The site on this target, a putative RNase H-like HicB family nuclease from Bacillota, poses a mixed chemical problem. An exposed strand offers backbone hydrogen bonds, while the neighbouring helix presents leucine and tyrosine among acidic side chains. A binder has to cover the greasy surface while accommodating charges that are comfortable in water.

Target sequence: MAIRRFTAAIAREGKWYVARSLEVEVTSQGETLEEALTNLKEALELYFEDEKIPENFQTPIIAPLEVNICNG

Starting nanobody: QVQLQESGGGLVQAGGSLRLSCAASGSDFSIKHTGWYRQAPGKQRELLASIRSDGRIKYADSVKDRFTISRDNAKNTVYLQINSLKPEDTAVYYCNSLLVSDSGEGFLYWGQGTQVTVSS

Predicted starting complex, target first:
């Protein structure tokens, strides 16, 4: 058993906090931030149960962008 | 987009049986794991049984001889047969399922719960 670090991106969607892992496309949700993260942890553990976790996935970089949005 | 729907709860006399269903809507996912849980008022949610896509099944010792989990992959549905019910089994029963798309994306959902009430 090894501890592996994952990065979660979280957004509010109505009453839900939706948590998505950035290293792999795994998503969960909860009515609080803590619940959403707890559920995402469980989802990742179930997702990788009996699987070989890739040794080389990269730590994501979080960067803000400013984009000029024009009318089509 | 995907929802889990529990059904099959209700009021039943002690010694009776119910069959709970956990159905996933959507055709573009497969179920990798489903767990059945229950929560009585004032208590923590407890895991009762789980089934994985490879056929592995686990039961909590408290229900091992009375509950049976099974699945119907064509219907994206997992069942929990609950037999020899006791008043102590009164609780809201929940399922969760880890769904995986053809592209390997995972989604863990919880159902809303179905009430089981066992009268003495």
């Amino acid at each position: 058993m090894a501890i592996r670090r994952f990065t979660a991106a979280i957004a509010r969607e109505g009453k839900w906090y939706v948590a998505r892992s950035l290293e792999v496309e795994v998503t969960s949700q909860g009515e609080t931030l803590e619940e959403a993260l707890t559920n995402l942890k469980e989802a990742l553990e179930l997702y990788f149960e009996d699987e070989k976790i890739p040794e080389n996935f990269q730590t994501p970089i979080i960067a803000p962008l400013e984009v000029n949005i024009c009318n089509g | 987009q995907v929802q889990l729907q529990e059904s099959g709860g209700g009021l039943v006399q002690a010694g009776g049986s119910l069959r709970l269903s956990c159905a996933a809507s959507g055709s573009d996912f497969s179920i990798k794991h489903t767990g059945w849980y229950r929560q009585a008022p004032g208590k923590q949610r407890e895991l009762l049984a789980s089934i994985r896509s490879d056929g592995r099944i686990k039961y909590a010792d408290s229900v091992k001889d009375r509950f049976t989990i099974s699945r119907d992959n064509a219907k994206n549905t997992v069942y929990l047969q609950i037999n020899s019910l006791k008043p102590e089994d009164t609780a809201v029963y929940y399922c969760n399922s880890l769904l995986v798309s053809d592209s390997g994306e995972g989604f863990l959902y919880w159902g809303q719960g179905t009430q089981v009430t066992v009268s003495s």

All structures and binding outcomes here are computed, and none is measured. Nanobody residues are numbered sequentially along the chain.

In the starting model, the binder's CDR3 loop pairs with the backbone of target Glu25 and Thr27. CDR1 meets target Leu46, Tyr47 and Glu51, and CDR2 faces target Glu49 and Asp50. Each round mutates the best binder so far, called the parent sequence.

## Round 1: Gly104Asp and Phe107His

Do Gly104Asp and Phe107His reduce the binder's hold on the target?

Result: Yes, the predicted hold is reduced, and the parent sequence stays.

Binder Gly104 makes a backbone hydrogen bond to target Tyr47, and binder Phe107 rests against target Thr27. The variant cannot be placed reliably, so we can only infer a cause, perhaps lost glycine flexibility or added negative charge near an acidic surface.

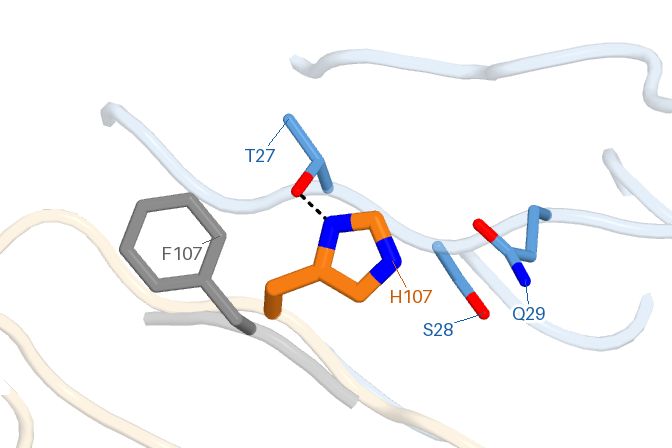
Phe107His beside target Thr27, Ser28 and Gln29, with the old side chain gray, the new one orange and target residues blue. Here and below, any dashes link polar atoms that lie close in one sampled model; the description keeps to bonds found in a majority of the models.

## Round 2: Glu105Tyr and Leu108Ser

Should we expect Glu105Tyr and Leu108Ser to leave binding intact, or change it?

Result: Predicted binding changes greatly for the worse, and both are dropped.

Removing binder Glu105 from beside target Glu25 ought to ease repulsion. Serine, however, is small and polar, and probably cannot cover target Glu42 and Ala43 as binder Leu108 does. No dependable structure emerges to check this.

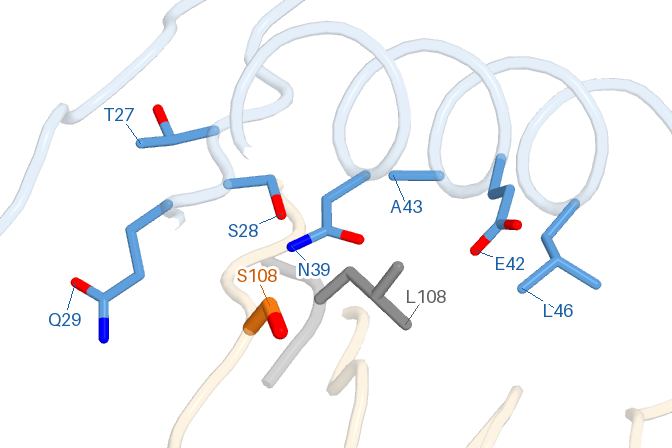
Leu108Ser near target Thr27, Glu42, Ala43 and Leu46.

## Round 3: Arg56Ala and Glu105Ile

How would Arg56Ala and Glu105Ile change the interaction?

Result: They are predicted to weaken it, so the parent sequence stands.

The acid beside target Glu25 goes again, but so does the arginine that forms salt bridges with target Glu49 and Asp50. That lost attraction may outweigh any relief, although the variant's placement is uncertain.

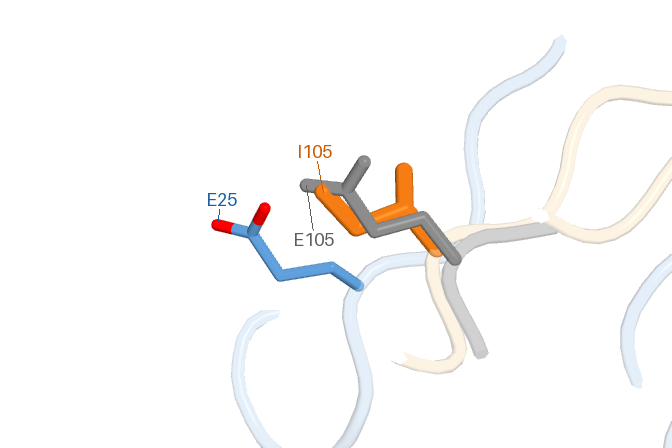
Glu105Ile beside target Glu25.

## Round 4: Gly106Ala and Leu108Tyr

Is complex formation favoured or disfavoured by Gly106Ala and Leu108Tyr?

Result: Favoured, in the prediction. This becomes the parent sequence.

Both positions keep their backbone pairing. Binder Ala106 adds a methyl group against target Val26 and Tyr47. Binder Tyr108 still covers target Glu42 and Ala43, now reaches Leu46, and hydrogen bonds with Glu42 and Ser28. Nearby, binder Tyr109 settles against target Gln29. Fuller packing around the paired backbone plausibly explains the gain, though neither mutation is tested alone.

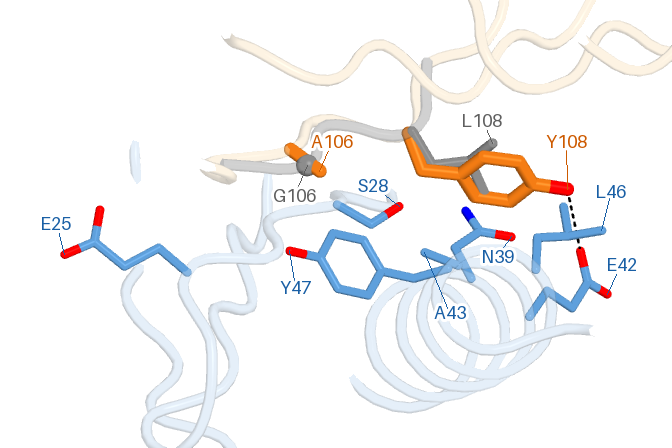
Leu108Tyr and Gly106Ala among target Ser28, Glu42, Ala43, Leu46 and Tyr47.

## Round 5: Lys32Tyr and His33Tyr

Would a variant with Lys32Tyr and His33Tyr bind more weakly than the parent sequence, or more strongly?

Result: More strongly, the model predicts, and both are carried forward.

Binder Tyr32 gives up lysine's salt bridge to target Glu51, but keeps the hydrogen bond to the backbone of target Tyr47 and also leans against that residue. Binder Tyr33 covers target Leu46, as histidine did, and binder Lys58 gains a salt bridge to target Glu49. Larger rings may suit this hydrophobic stretch of helix.

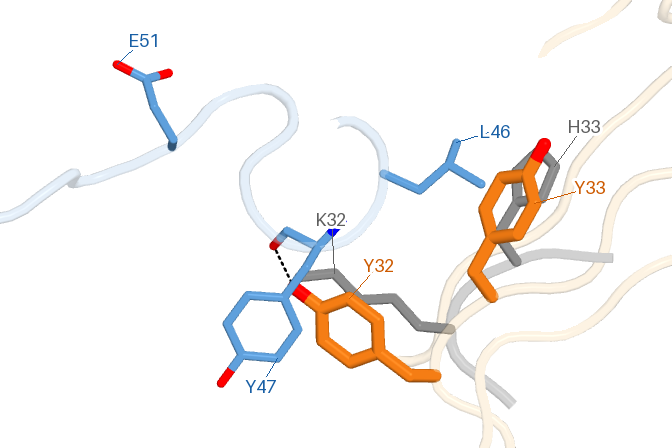
Lys32Tyr and His33Tyr beside target Leu46, Tyr47 and Glu51.

## Round 6: Tyr32His and Tyr108Trp

Do Tyr32His and Tyr108Trp loosen the binder's grip?

Result: Yes, the predicted grip is far looser, and neither is kept.

Binder Tyr108 fits between the target's strand and helix and hydrogen bonds to target Glu42. Tryptophan is bulkier and lacks the hydroxyl, while histidine at binder position 32 may fall short of target Tyr47. Without a trustworthy structure, both explanations remain guesses.

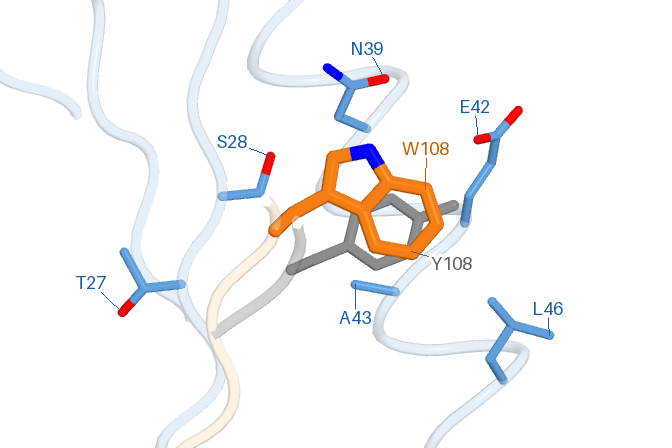
Tyr108Trp among target Ser28, Asn39, Glu42 and Leu46.

## Round 7: Arg56Pro and Lys58Val

Will Arg56Pro and Lys58Val leave binding intact, or change it?

Result: They change predicted binding for the worse, so the parent sequence remains.

Binder Arg56 pairs with target Asp50, and binder Lys58 with target Glu49 and Asp50. Neither uncharged replacement keeps a steady contact, and binder Tyr32 also loses target Tyr47. The acidic end of the helix appears to want positive partners.

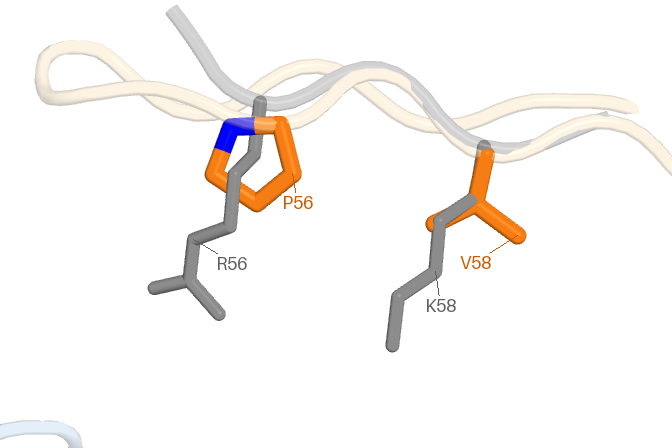
Lys58Val and Arg56Pro, with the old binder laid onto the new pose and no target residue near enough to draw.

## Round 8: Ala106Gly and Phe107Glu

What would Ala106Gly and Phe107Glu do to the interaction?

Result: Probably little. Predicted binding is about the same, and the parent sequence is retained.

Binder Gly106 preserves the backbone pairing but loses the packing against target Val26 and Tyr47, and binder Glu107 only grazes target Thr27. Target Tyr47 also loses binder Tyr32 while picking up binder Val100 and Gly104, which may compensate. Evidently the model can do without a ring at binder position 107 in this combination.

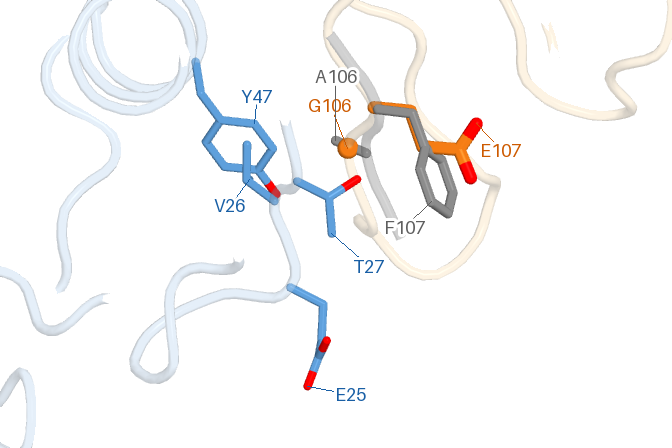
Ala106Gly and Phe107Glu near target Glu25, Val26, Thr27 and Tyr47.

## Round 9: Arg52Asp and Glu105Arg

Do Arg52Asp and Glu105Arg favour or disfavour the complex?

Result: They disfavour it in the model and are set aside.

Binder Arg105 turns repulsion with target Glu25 into a salt bridge. Binder Asp52 does the reverse at target Glu49 and forfeits a hydrogen bond to the backbone of target Leu46. Binder Lys58 and Tyr32 lose contacts too. Charge matching seems to matter more at binder position 52 than at 105.

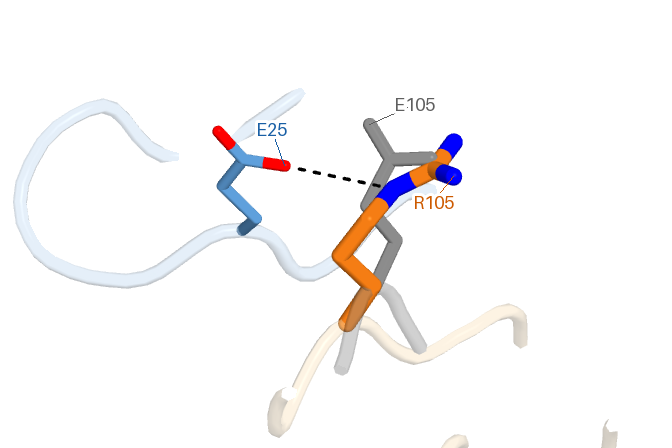
Glu105Arg beside target Glu25.

## Round 10: Tyr33Asn and Phe107Leu

Would binding be weaker or stronger with Tyr33Asn and Phe107Leu?

Result: Much weaker, by prediction, and the parent sequence is unchanged.

The binder's rings at 33 and 107 lie against target Leu46 and Thr27, respectively, and the variant has no reliable placement. Since round 8 tolerates losing the phenylalanine, suspicion falls on asparagine, a small, polar partner for a leucine.

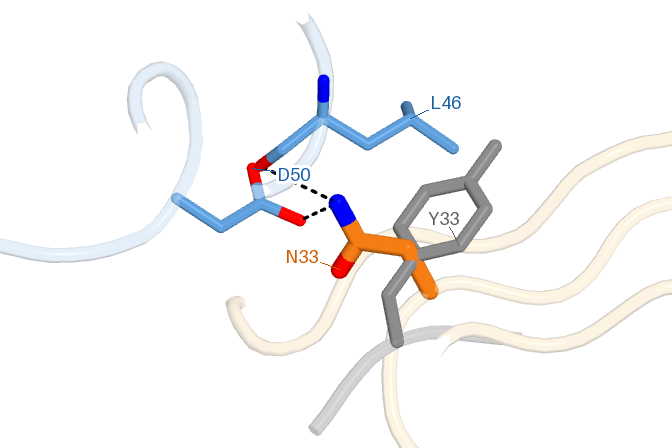
Tyr33Asn near target Leu46 and Asp50.

## Round 11: Arg52Phe and Phe107Tyr

Is the binder's hold reduced by Arg52Phe and Phe107Tyr?

Result: Yes, the modelled hold is reduced, and both are discarded.

Binder Phe52 lies against target Leu46 and Glu49 but cannot supply arginine's hydrogen bond or salt bridge. Binder Tyr107 still meets target Thr27, while binder Tyr32 loses target Tyr47. Packing alone looks like a poor substitute for arginine's polar contacts.

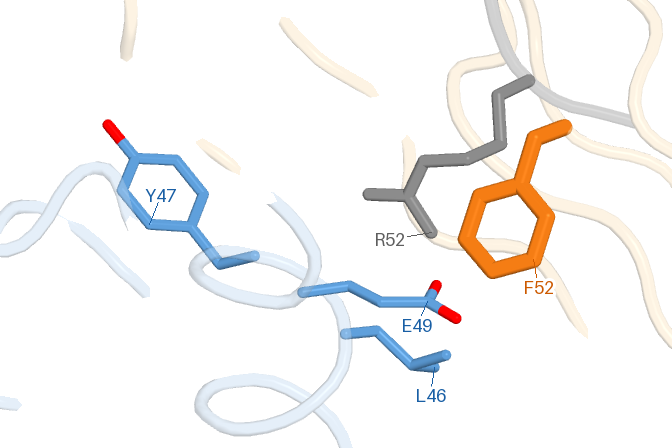
Arg52Phe beside target Leu46, Tyr47 and Glu49.

## Round 12: Tyr33His and Phe107Tyr

Should binding stay intact with Tyr33His and Phe107Tyr, or change?

Result: It is predicted to change sharply for the worse. The parent sequence stays.

Both new rings keep their partners, target Leu46 and Thr27, so the direct contacts do not explain the size of the drop. Binder Tyr32 and Arg52 do lose their hydrogen bonds to the helix backbone, hinting that Tyr33 helps position its neighbours.

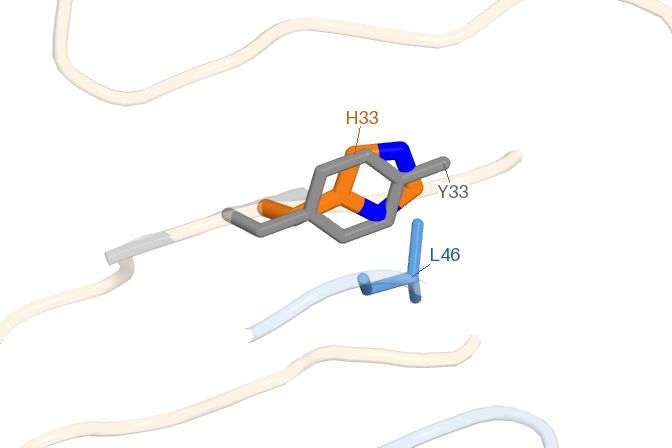
Tyr33His beside target Leu46.

## Round 13: Asp54Ser and Ala106Tyr

How would the interaction respond to Asp54Ser and Ala106Tyr?

Result: It is predicted to strengthen, giving a new parent sequence.

Binder Tyr106 keeps the backbone pairing and offers target Val26 and Tyr47 a ring in place of a methyl group. Binder Ser54 only brushes target Asp50, but replaces an acid that had no steady contact. Removing that charge may help binder Arg52, which now also pairs with target Asp50. Binder Tyr32 gains a hydrogen bond to target Glu51. Either mutation could account for the improvement.

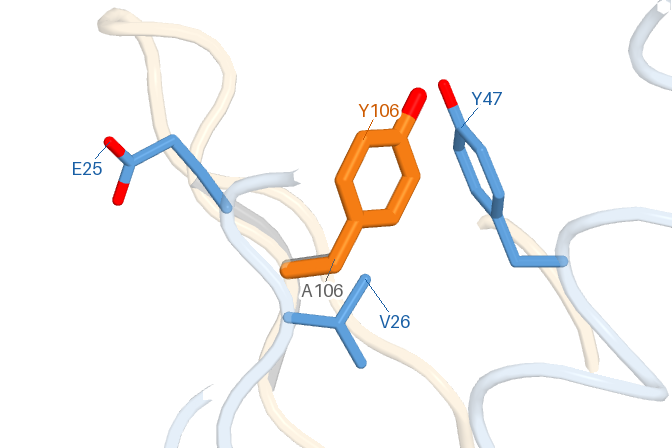
Ala106Tyr beside target Glu25, Val26 and Tyr47.

## Round 14: Leu98Phe and Tyr108Lys

Is the complex favoured or disfavoured by Leu98Phe and Tyr108Lys?

Result: Strongly disfavoured, as computed, so neither is adopted.

Lysine might seem a natural partner for target Glu42, but it lacks the broad ring that covers target Ala43 and Leu46. Phenylalanine may also crowd target Tyr47, which binder Leu98 touches. The model offers no convincing arrangement to separate these possibilities.

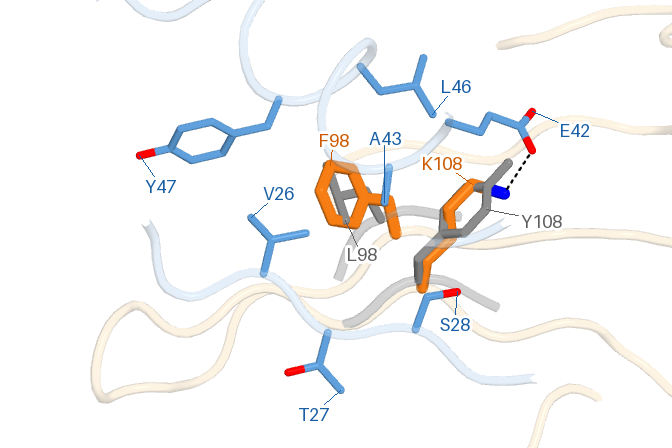
Tyr108Lys and Leu98Phe near target Glu42, Ala43, Leu46 and Tyr47.

## Round 15: Leu98Pro and Tyr106Ala

Would Leu98Pro and Tyr106Ala make a weaker binder or a stronger one?

Result: A far weaker one, the model predicts, and the parent sequence stands.

Both original side chains touch target Tyr47, and the variant's position is unresolved. Alanine at binder position 106 serves in earlier parent sequences, so proline is the likelier main cause: it removes a backbone NH and could distort the base of CDR3.

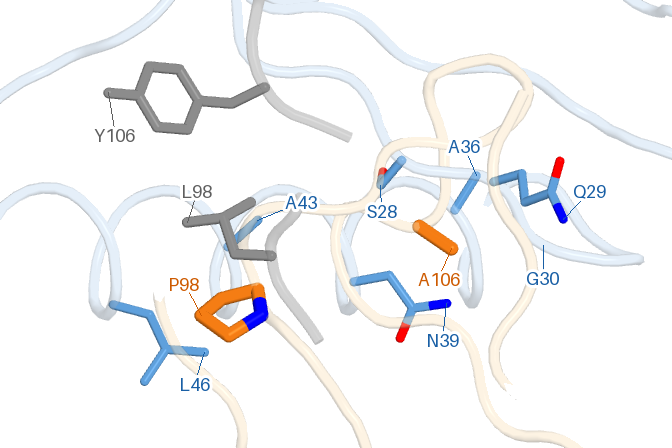
Tyr106Ala and Leu98Pro, with the variant laid onto the earlier design's pose and target Ser28, Gln29, Asn39, Ala43 and Leu46 drawn.

## Round 16: Arg52Asp and Asn96Val

Do Arg52Asp and Asn96Val lessen the hold on the target?

Result: Yes, the predicted hold lessens, and both are dropped.

Binder Asp52 loses the salt bridges to target Glu49 and Asp50 and puts a like charge near the latter. A new hydrogen bond from binder Ser53 to target Asp50 apparently cannot compensate. Binder Asn96 only skims target Leu46 and valine makes no steady contact, so the charge reversal is the more plausible cause.

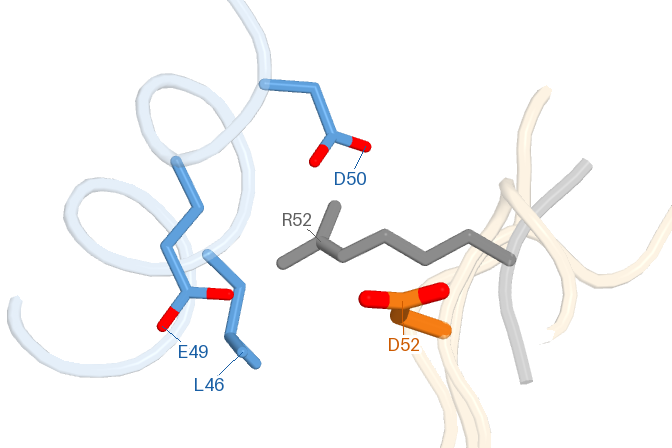
Arg52Asp near target Leu46, Glu49 and Asp50.

## Round 17: Tyr33Asn and Tyr108Met

Can we expect Tyr33Asn and Tyr108Met to preserve binding, or change it?

Result: Predicted binding becomes far worse, and the parent sequence is kept.

Both tyrosines lie against target Leu46, and methionine lacks a hydroxyl to offer target Glu42. The variant cannot be positioned with confidence, but removing both rings probably leaves the helix poorly covered.

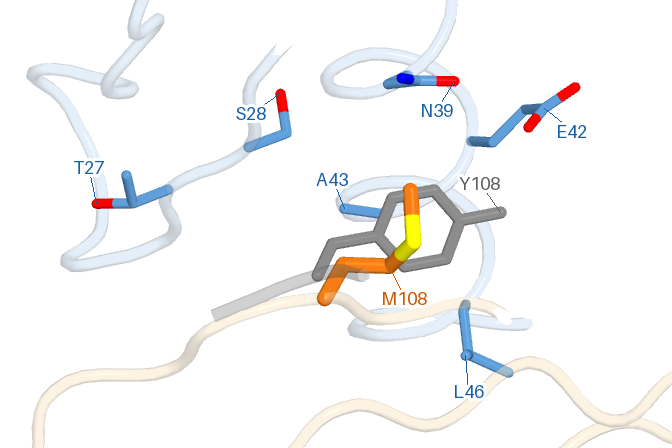
Tyr108Met among target Ser28, Asn39, Glu42, Ala43 and Leu46.

## What this target wants

The best design comes from round 13 and is predicted to bind far better than the start. Relative to that sequence, it carries Lys32Tyr, His33Tyr, Asp54Ser, Gly106Tyr and Leu108Tyr.

Final nanobody: QVQLQESGGGLVQAGGSLRLSCAASGSDFSIYYTGWYRQAPGKQRELLASIRSSGRIKYADSVKDRFTISRDNAKNTVYLQINSLKPEDTAVYYCNSLLVSDSGEYFYYWGQGTQVTVSS

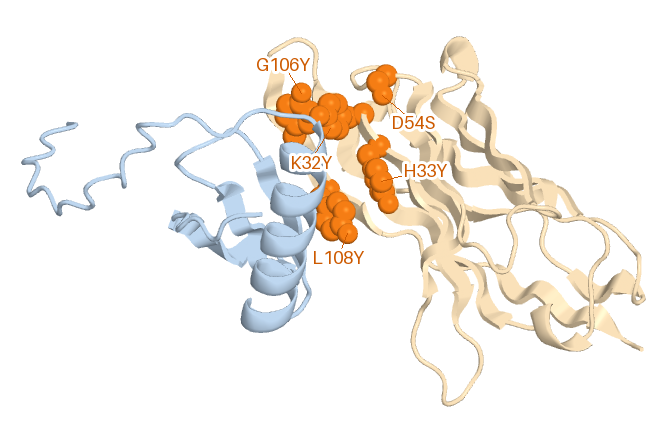
The final complex, with the target pale blue, the binder pale orange and side chains that differ from the start as orange spheres.

The predictions favour backbone pairing from binder positions 106 and 108 to target Glu25 and Thr27, with tyrosine at both. Binder Tyr108 spans strand and helix and hydrogen bonds to target Glu42, while binder Tyr106 and Leu98 cover target Tyr47. In CDR1 they favour Tyr33 against target Leu46, and binder Tyr32 hydrogen bonding to target Tyr47 and Glu51.

Opposite target Glu49 and Asp50, they favour a positive CDR2, with Arg52, Arg56 and Lys58 retained and a neutral serine at 54. Binder position 107 appears less demanding, and no pair that replaces binder Glu105 helps, despite its acidic neighbour on the target.

Because mutations come in pairs, individual preferences remain inferences. With that caution, the predictions argue against stripping positive charge from CDR2, putting proline at binder position 98, and above all replacing binder Tyr33 or Tyr108, since every variant that loses either fares far worse.